# Substitutions in an antibody Fv directed at a phage tail fibre protein

The target was the phage tail fibre protein N-terminal domain-containing protein from Bacillota.

Target sequence: MNENSVITKTRRRKLCMAASDPEKPLAVITHVAFGNGGVNGSGEPLVPLETQTALNSELARYEVESVTYPAETTARYAVTIPKDALVGEEISEAALVDSDGDVVAIKTMYPKKKDEDVSFTFEFDDEF

Starting Fv, numbered sequentially along its heavy (H:) and light (L:) chains: VH: QITLKESGPTLVKPTQTLTLTCTVSGFSLTSYLIHWIRQPPGKALEWLGVILPNDNTEYNAAFMSRLTITKDNSKNQVVLTMNNMDPVDTATYYCARINKDSSSLDYWGQGTLVTVSS VL: DIQMTQSPSSLSASVGDRVTITCKASQDITNYLAWYQQKPGKAPKLLIYDASNRATGVPDRFSGSGYGTDFTFTISSLQPEDIATYFCQQSFSLRLTFGQGTKLEIK

Predicted complex (target, then binder):
């Protein structure tokens, strides 16, 4: 996990409970959320805070289409932003969202503009 | 020496298009963002938009339908174009550079007063 | 967009007084806050960046503090040349926003 990404405190708490309490299983990741609030006034990616419970400026969420495992402790979540969605938006942040609706991982990036004539497949690597 | 200077007409009639040029010196437009800000007489500063080194732009939602920011890196110029001017658009217009480290507007142009009047 | 609420709108004080101006953000902006001084007919001049750091050449009587949503700008001992309007500005976002300003006058 580099300085432009974080596992949230909410997730750390849920992992702790899931490991120790059989009545509190870990919620699965169901969505990737996207936003345009991931860069500061100079256009540089913000360092996400582990205390965040939301993206800075959420635009949309999409259901995870597939999960693959490119490494032993890495899950890769794939979503597709449809051709007609987020057109002209500058995407600079993304989050993993679990089945309880909790934000569990956040990353920021240099803005990428969504073109009107392309669907966009986004992969979020969740590294442990 | 880092400088920015706004130039263009100081009087515009309602419905006309305003074109302002910010000429910069002492730094490269391939490396720095330029923000446009205006200030109506006696009122608060109002952010208009920004152009990034890669030519991407972001605009204040209130103006985005009639505002365009472009640049020419070889001429050290950033150009603001605002269509359909109205007397409420009377203001001093500034271009300013953002500091990459502090994310603050460390260098401002002197500003140019644009009056919109019939 | 992130709203910046600045208070007071105007302030009258005597030379030597301690002056305090506050700025509140509508969301957590960490320390991405700057303070500017603007004299009549001039462009704003940067005084404080990252909430608490003085810009080069800014006198020690100017200071800033805060983190998150609540920020304070202080002039420890007001001087005659400090008559100006003061603004806060957030740079947490590309979409910059400014406080409405505080006009500072000498009694």
């Amino acid at each position: 996990m580099n300085e432009n990404s974080v596992i949230t405190k909410t997730r750390r708490r849920k992992l702790c409970m899931a490991a120790s309490d059989p009545e509190k299983p870990l919620a699965v990741i169901t969505h990737v959320a996207f936003g345009n609030g991931g860069v500061n006034g100079s256009g540089e990616p913000l360092v996400p805070l582990e205390t965040q419970t939301a993206l800075n400026s959420e635009l949309a969420r999409y259901e995870v289409e597939s999960v693959t495992y490119p490494a032993e402790t890495t899950a890769r979540y794939a979503v597709t932003i449809p051709k007609d969605a987020l057109v002209g938006e500058e995407i600079s942040e993304a989050a993993l969202v679990d089945s309880d609706g909790d934000v569990v991982a956040i990353k920021t990036m240099y803005p990428k503009k969504k073109d009107e004539d392309v669907s966009f497949t986004f992969e979020f690597d969740d590294e442990f | 020496q880092i400088t920015l200077k706004e130039s263009g007409p100081t009087l515009v009639k309602p419905t006309q298009t305003l074109t302002l040029t910010c000429t910069v010196s002492g730094f490269s437009l391939t490396s720095y963002l330029i923000h446009w800000i205006r200030q109506p007489p006696g009122k608060a500063l109002e952010w208009l938009g920004v152009i990034l080194p890669n030519d991407n732009t972001e605009y204040n939602a209130a103006f985005m339908s009639r505002l365009t920011i472009t640049k020419d890196n070889s001429k050290n110029q950033v150009v603001l174009t605002m269509n359909n001017m109205d007397p409420v658009d009377t203001a001093t217009y500034y271009c300013a550079r953002i500091n990459k480290d502090s994310s603050s507007l460390d260098y401002w142009g002197q500003g140019t007063l644009v009056t919109v009047s019939s | 967009d992130i709203q910046m609420t600045q208070s007071p709108s105007s302030l009258s004080a005597s030379v030597g007084d301690r002056v305090t101006i506050t700025c509140k953000a509508s969301q957590d902006i960490t320390n991405y806050l700057a303070w500017y001084q603007q004299k009549p007919g001039k462009a704003p001049k940067l005084l404080i960046y990252d909430a608490s750091n003085r810009a080069t050449g800014v006198p020690d009587r100017f200071s800033g503090s805060g983190y998150g949503t609540d920020f304070t700008f202080t002039i420890s001992s007001l001087q005659p040349e400090d008559i100006a309007t003061y603004f806060c500005q957030q740079s947490f976002s590309l979409r910059l926003t400014f406080g409405q300003g505080t006009k500072l006058e000498i009694k």

All structures and binding outcomes described here were computational predictions, and none was measured experimentally.

1. The first mutant combined H:H35Y with L:L94E and was strongly disfavored by the calculation. In the starting design, H:H35 in CDR-H1 hydrogen-bonded to the backbone of target G41, while L:L94 in CDR-L3 lay against target V39 and G41. The mutant could not be placed reliably. Tyrosine may have crowded this target loop, or glutamate may have suited its nonpolar surface poorly. The starting design remained the parent sequence.

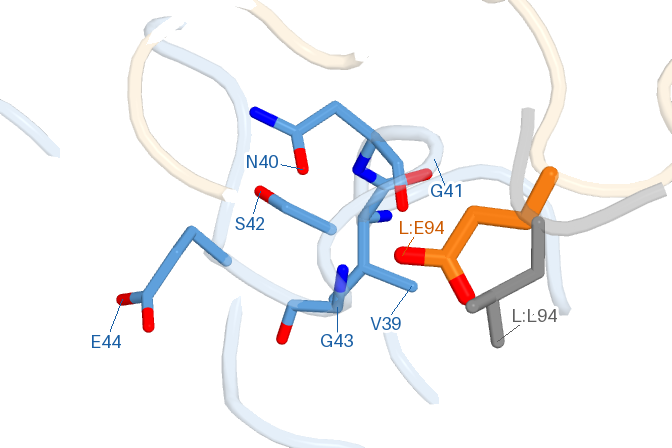
L:L94E superimposed on the parent pose beside target V39 to E44, with the old side chain in gray, the new in orange and the target in blue. Here and below, any dashes link polar atoms that lie close in one sampled model; the text goes by what most predictions agree on, which may be fewer bonds.

2. With H:K100N and H:S103L, both in CDR-H3, predicted affinity fell sharply. H:K100 had only grazed target S42, whereas H:S103 had hydrogen-bonded to target N40 and S42. Leucine cannot make such side-chain bonds, which offered a plausible cause, although no dependable binding geometry emerged.

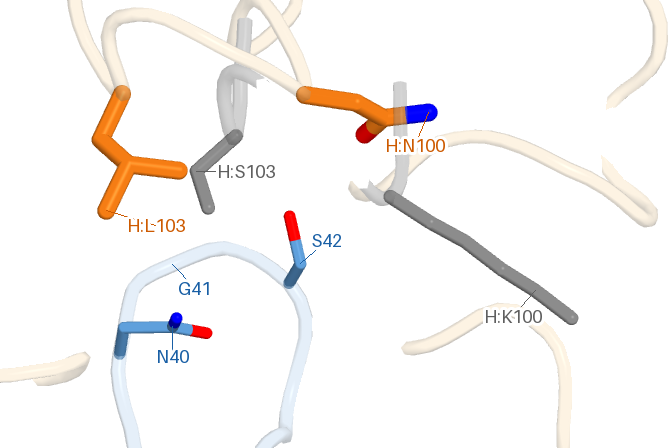
H:S103L and H:K100N near target N40, G41 and S42.

3. The mutant carrying H:L33G and H:N56S was superior by the score and became the parent sequence. Glycine gave up a CDR-H1 contact with target S42, while serine in CDR-H2 kept the hydrogen bond to target E90. Elsewhere, H:L52 settled against target G43 and H:S103 lost its bond to target S42. Removing the leucine may have let the target loop seat differently, but neither substitution was tested alone.

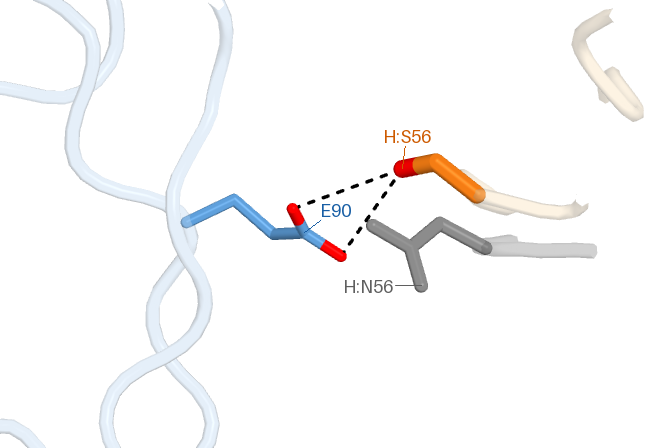
H:N56S beside target E90.

4. Combining H:L52W, H:S103A and L:F92T gave a mutant far inferior by the score. Its position on the target was uncertain. Alanine removed the hydroxyl that had bonded to target N40, threonine replaced a ring resting on target L46 and N56, and tryptophan added bulk near target G43. Any of these could have contributed.

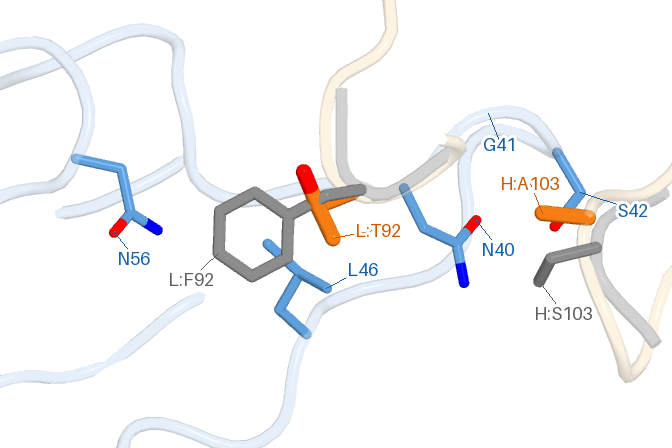
L:F92T and H:S103A overlaid on the parent pose, with target N40, G41, S42, L46 and N56.

5. When H:P53L was paired with L:T30R, predicted affinity rose, and both were carried forward. In CDR-L1, arginine retained threonine's contact with target L49 and added a hydrogen bond to the backbone of target V47. Its long side chain can pack along its stem and donate a bond at its tip, which may explain the gain. H:53 made no persistent target contact as either residue, though an effect on the shape of CDR-H2 could not be excluded.

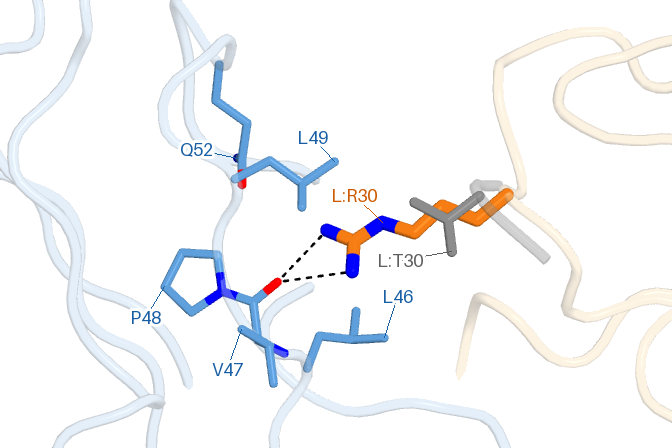
L:T30R alongside target L46, V47, P48, L49 and Q52.

6. The substitutions H:S56N, H:S103N and H:S104A were together favored by the calculation and entered the parent sequence. H:N103 hydrogen-bonded to both target N40 and S42, where serine had reached only N40, so the longer amide appeared well suited to bridging them. H:56 returned to its original asparagine but now bonded to the backbone of target P111 instead of target E90. H:104 had no lasting contact before or after. The individual contributions were not separated.

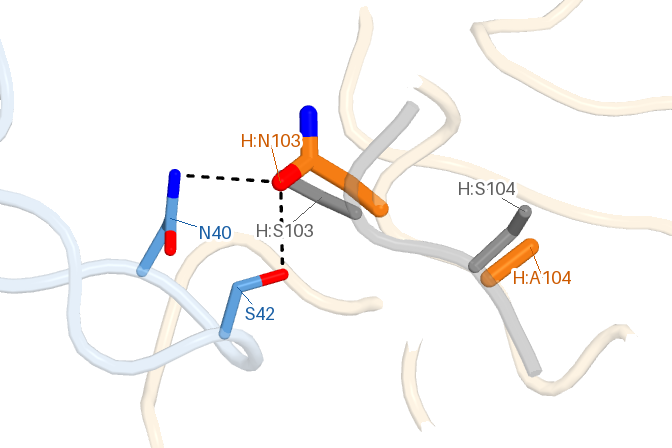
H:S103N and H:S104A with target N40 and S42.

7. Introducing H:E58K and H:I98T made predicted affinity fall steeply. H:I98 in CDR-H3 had rested on target G41 and S42, while H:E58 had only brushed target E90. A lysine near that glutamate might have seemed attractive, but the mutant yielded no trustworthy pose. The smaller, more polar threonine may have supported the loop less well.

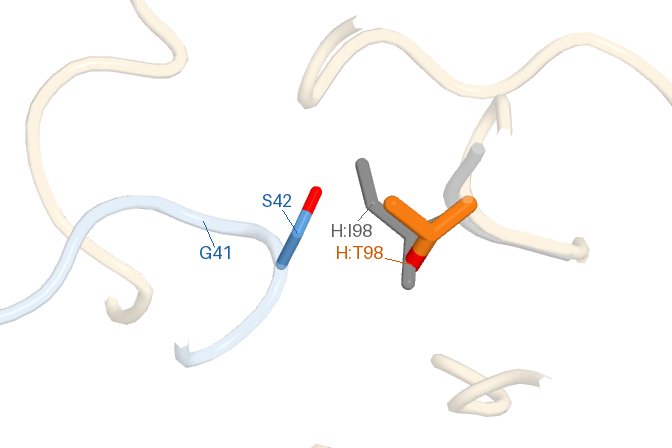
H:I98T placed on the parent pose next to target G41 and S42.

8. The combination of H:L52I, L:Y32L and L:S93G was heavily disfavored by the calculation. L:G93 gained a main-chain hydrogen bond with target G41. However, the packing of H:L52 on target G43, and of L:Y32 on target N40 and L46, dwindled to glancing contacts. The new bond apparently did not compensate for the looser fit.

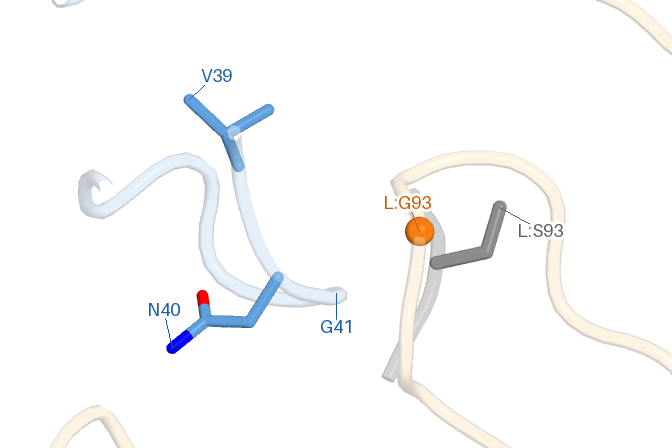
L:S93G beside target V39, N40 and G41.

9. A mutant with L:F92L and L:L94F proved markedly inferior by the score. L:L92 still touched target L46 but no longer reached target N56, while L:F94 covered target V39 and G41 as leucine had. In addition, H:E58 came close to the similarly charged target E90. Reduced packing and charge repulsion were both possible explanations.

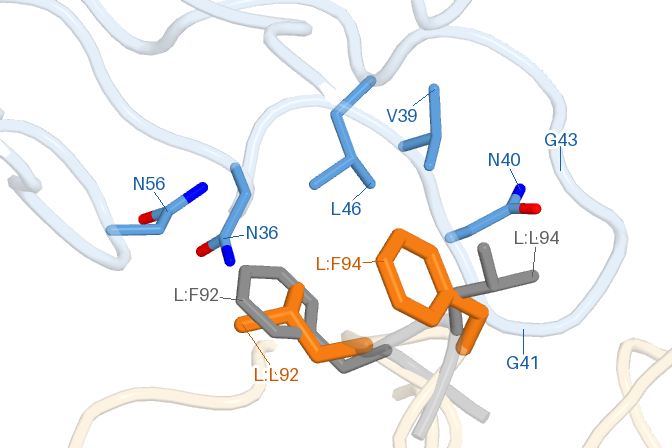
L:F92L and L:L94F among target residues including V39, G41, L46 and N56.

10. For H:I98L with L:F92N, the fall in predicted affinity was large. H:L98 stayed against target G41 and S42, but L:N92 made only marginal contacts. H:H35 lost its bond to target G41, and H:L52 and H:K100 lost their packing on target G43 and E44, respectively. New contacts from L:D28 to target L49 and from L:R30 to target L46 seemingly could not offset this loosening around the loop.

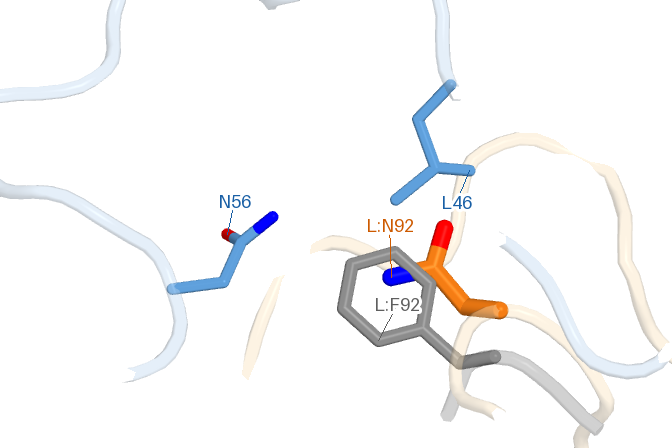
L:F92N with target L46 and N56.

11. The pair H:I98Y and L:Y32S was strongly disfavored by the calculation. H:Y98 still met target G41 and S42, but L:S32 kept none of tyrosine's packing on target N40 and L46. The contacts of H:H35, H:L52 and H:K100 again disappeared, and H:E58 approached target E90. This pattern suggested that the loop had shifted in its site.

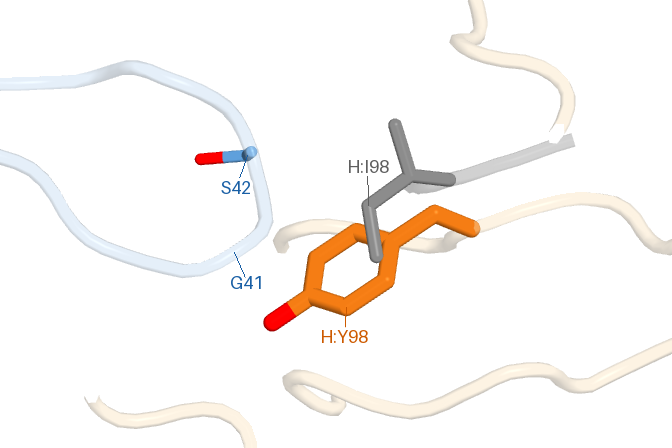
H:I98Y next to target G41 and S42.

12. H:L52H and L:F92D together were far inferior by the score. Two hydrophobic side chains, one on target G43 and the other on target L46 and N56, had been replaced by polar ones, and no reliable complex was obtained. Burying a carboxylate beside target L46 would be expected to be costly.

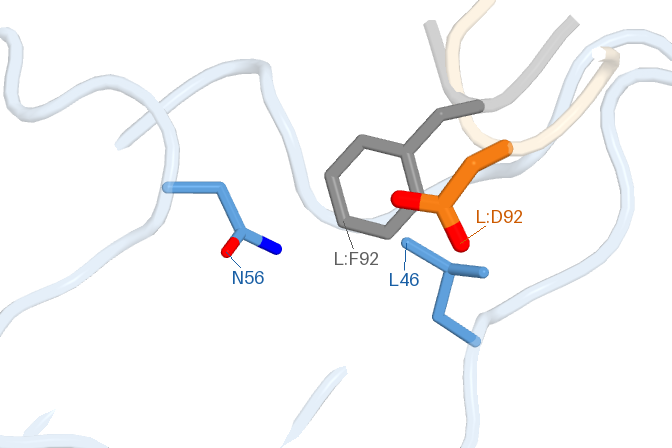
L:F92D near target L46 and N56.

13. After the substitutions H:N56K and L:R30V, predicted affinity fell greatly. Both parent residues had hydrogen-bonded to the target backbone, H:N56 at P111 and L:R30 at V47. Valine has no side-chain donor, and lysine differs from asparagine in reach and charge. Loss of those bonds remained an inference, because the mutant's pose was unresolved.

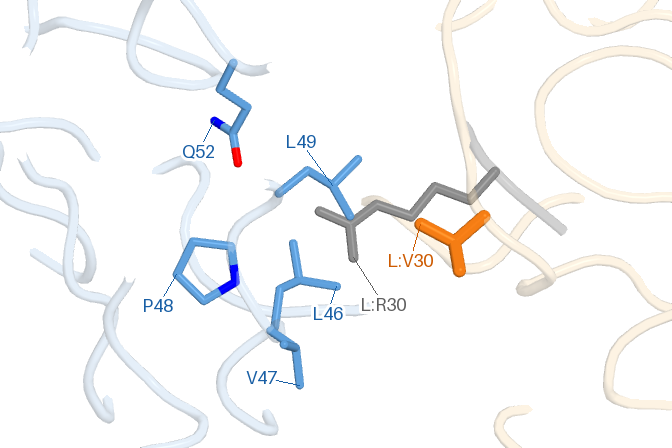
L:R30V alongside target L46 to L49 and Q52.

14. The mutant bearing H:N103T and L:F92N was heavily disfavored by the calculation. H:T103 lay against target N40 and G41 without asparagine's hydrogen bonds, and L:N92 touched target L46 but not target N56. These losses presumably outweighed a new bond from H:N56 to target E90 and added packing by L:D28 and L:R30 on target L49 and L46.

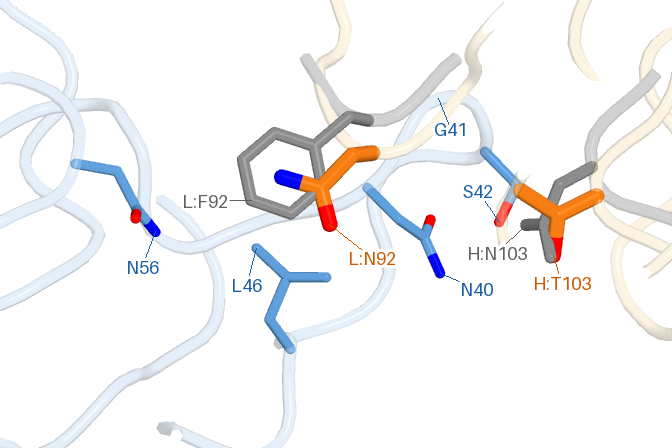
L:F92N and H:N103T with target N40, G41, S42, L46 and N56.

15. Making L:S91T and L:S93E in CDR-L3 left the design much inferior by the score. L:S91 had shared a main-chain hydrogen bond with target G41, and L:S93 had skimmed target V39 to G41. Such a close approach may have left little room for branching or charge, although the predicted structure was too uncertain to show it.

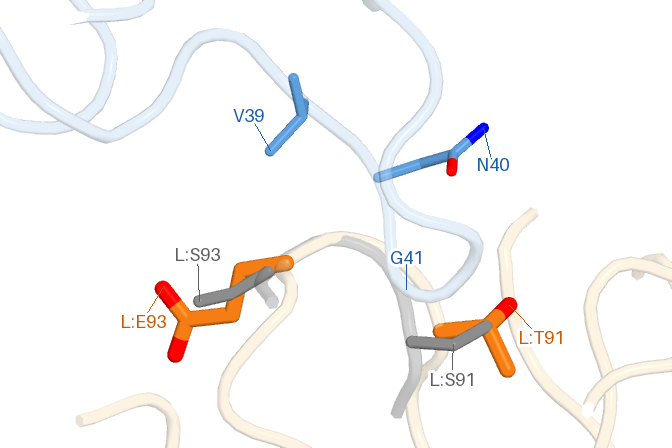
L:S93E and L:S91T beside target V39, N40 and G41.

16. With H:I98H and L:Q27R, predicted affinity fell, though less steeply than for the other rejected mutants. Histidine kept the packing on target G41 and S42 and added a hydrogen bond to the latter. Arginine turned a faint contact with target N56 into packing and hydrogen bonds. However, H:H35 lost its bond to target G41 and H:N103 its bond to target N40, suggesting that the existing bonds mattered more than the new ones.

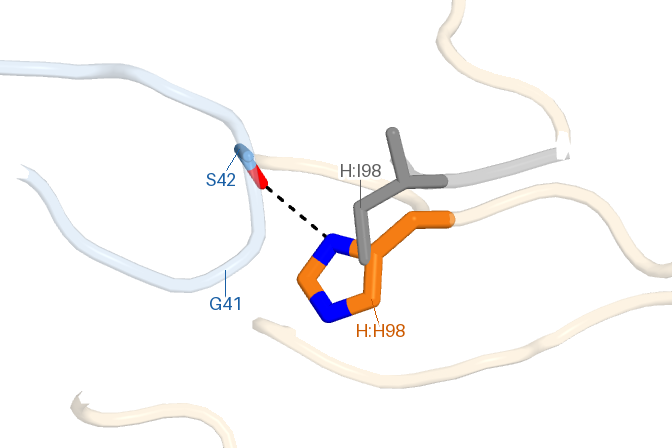
H:I98H with target G41 and S42.

The best design was mutant 6, which differed from the start by H:L33G, H:P53L, H:S103N, H:S104A and L:T30R. Its predicted affinity was far higher than that of the starting Fv, and its interface was modelled with moderate confidence.

Final sequence: VH: QITLKESGPTLVKPTQTLTLTCTVSGFSLTSYGIHWIRQPPGKALEWLGVILLNDNTEYNAAFMSRLTITKDNSKNQVVLTMNNMDPVDTATYYCARINKDSNALDYWGQGTLVTVSS VL: DIQMTQSPSSLSASVGDRVTITCKASQDIRNYLAWYQQKPGKAPKLLIYDASNRATGVPDRFSGSGYGTDFTFTISSLQPEDIATYFCQQSFSLRLTFGQGTKLEIK

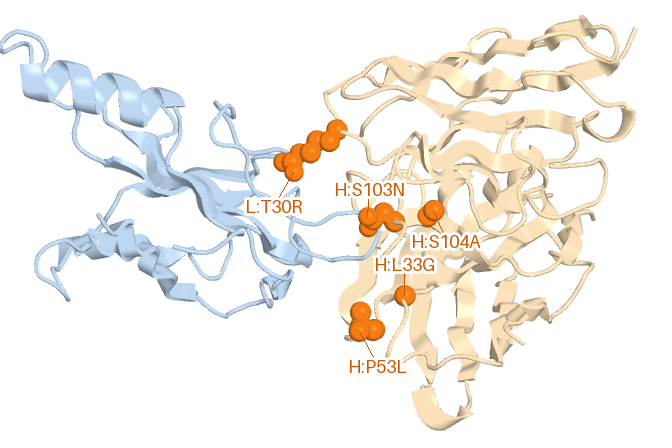
The final complex, with the target in pale blue, the Fv in pale orange and the side chains that differ from the start as orange spheres.

The predictions favored a binder fitted closely around the target loop from V39 to E44. Its polar anchors were H:H35 and the backbone of L:S91 at target G41, and an asparagine at H:103 bridging target N40 and S42. Aliphatic side chains at H:52, H:98 and L:94 packed around them, with H:K100 against target E44 and glycine accepted at H:33. Beyond the loop, the preferred design kept the aromatic L:Y32 and L:F92 on target L46 and reached the target backbone through L:R30 at V47 and H:N56 at P111.

The calculations argued against replacing either aromatic ring, changing H:L52 or H:I98 even conservatively, removing the hydrogen bonds at H:103, or placing acidic residues at L:92 to L:94. Because every mutant carried several substitutions, these preferences were inferred from combinations. Across them, new contacts at the edge of the site did not make up for a disturbed fit around target G41.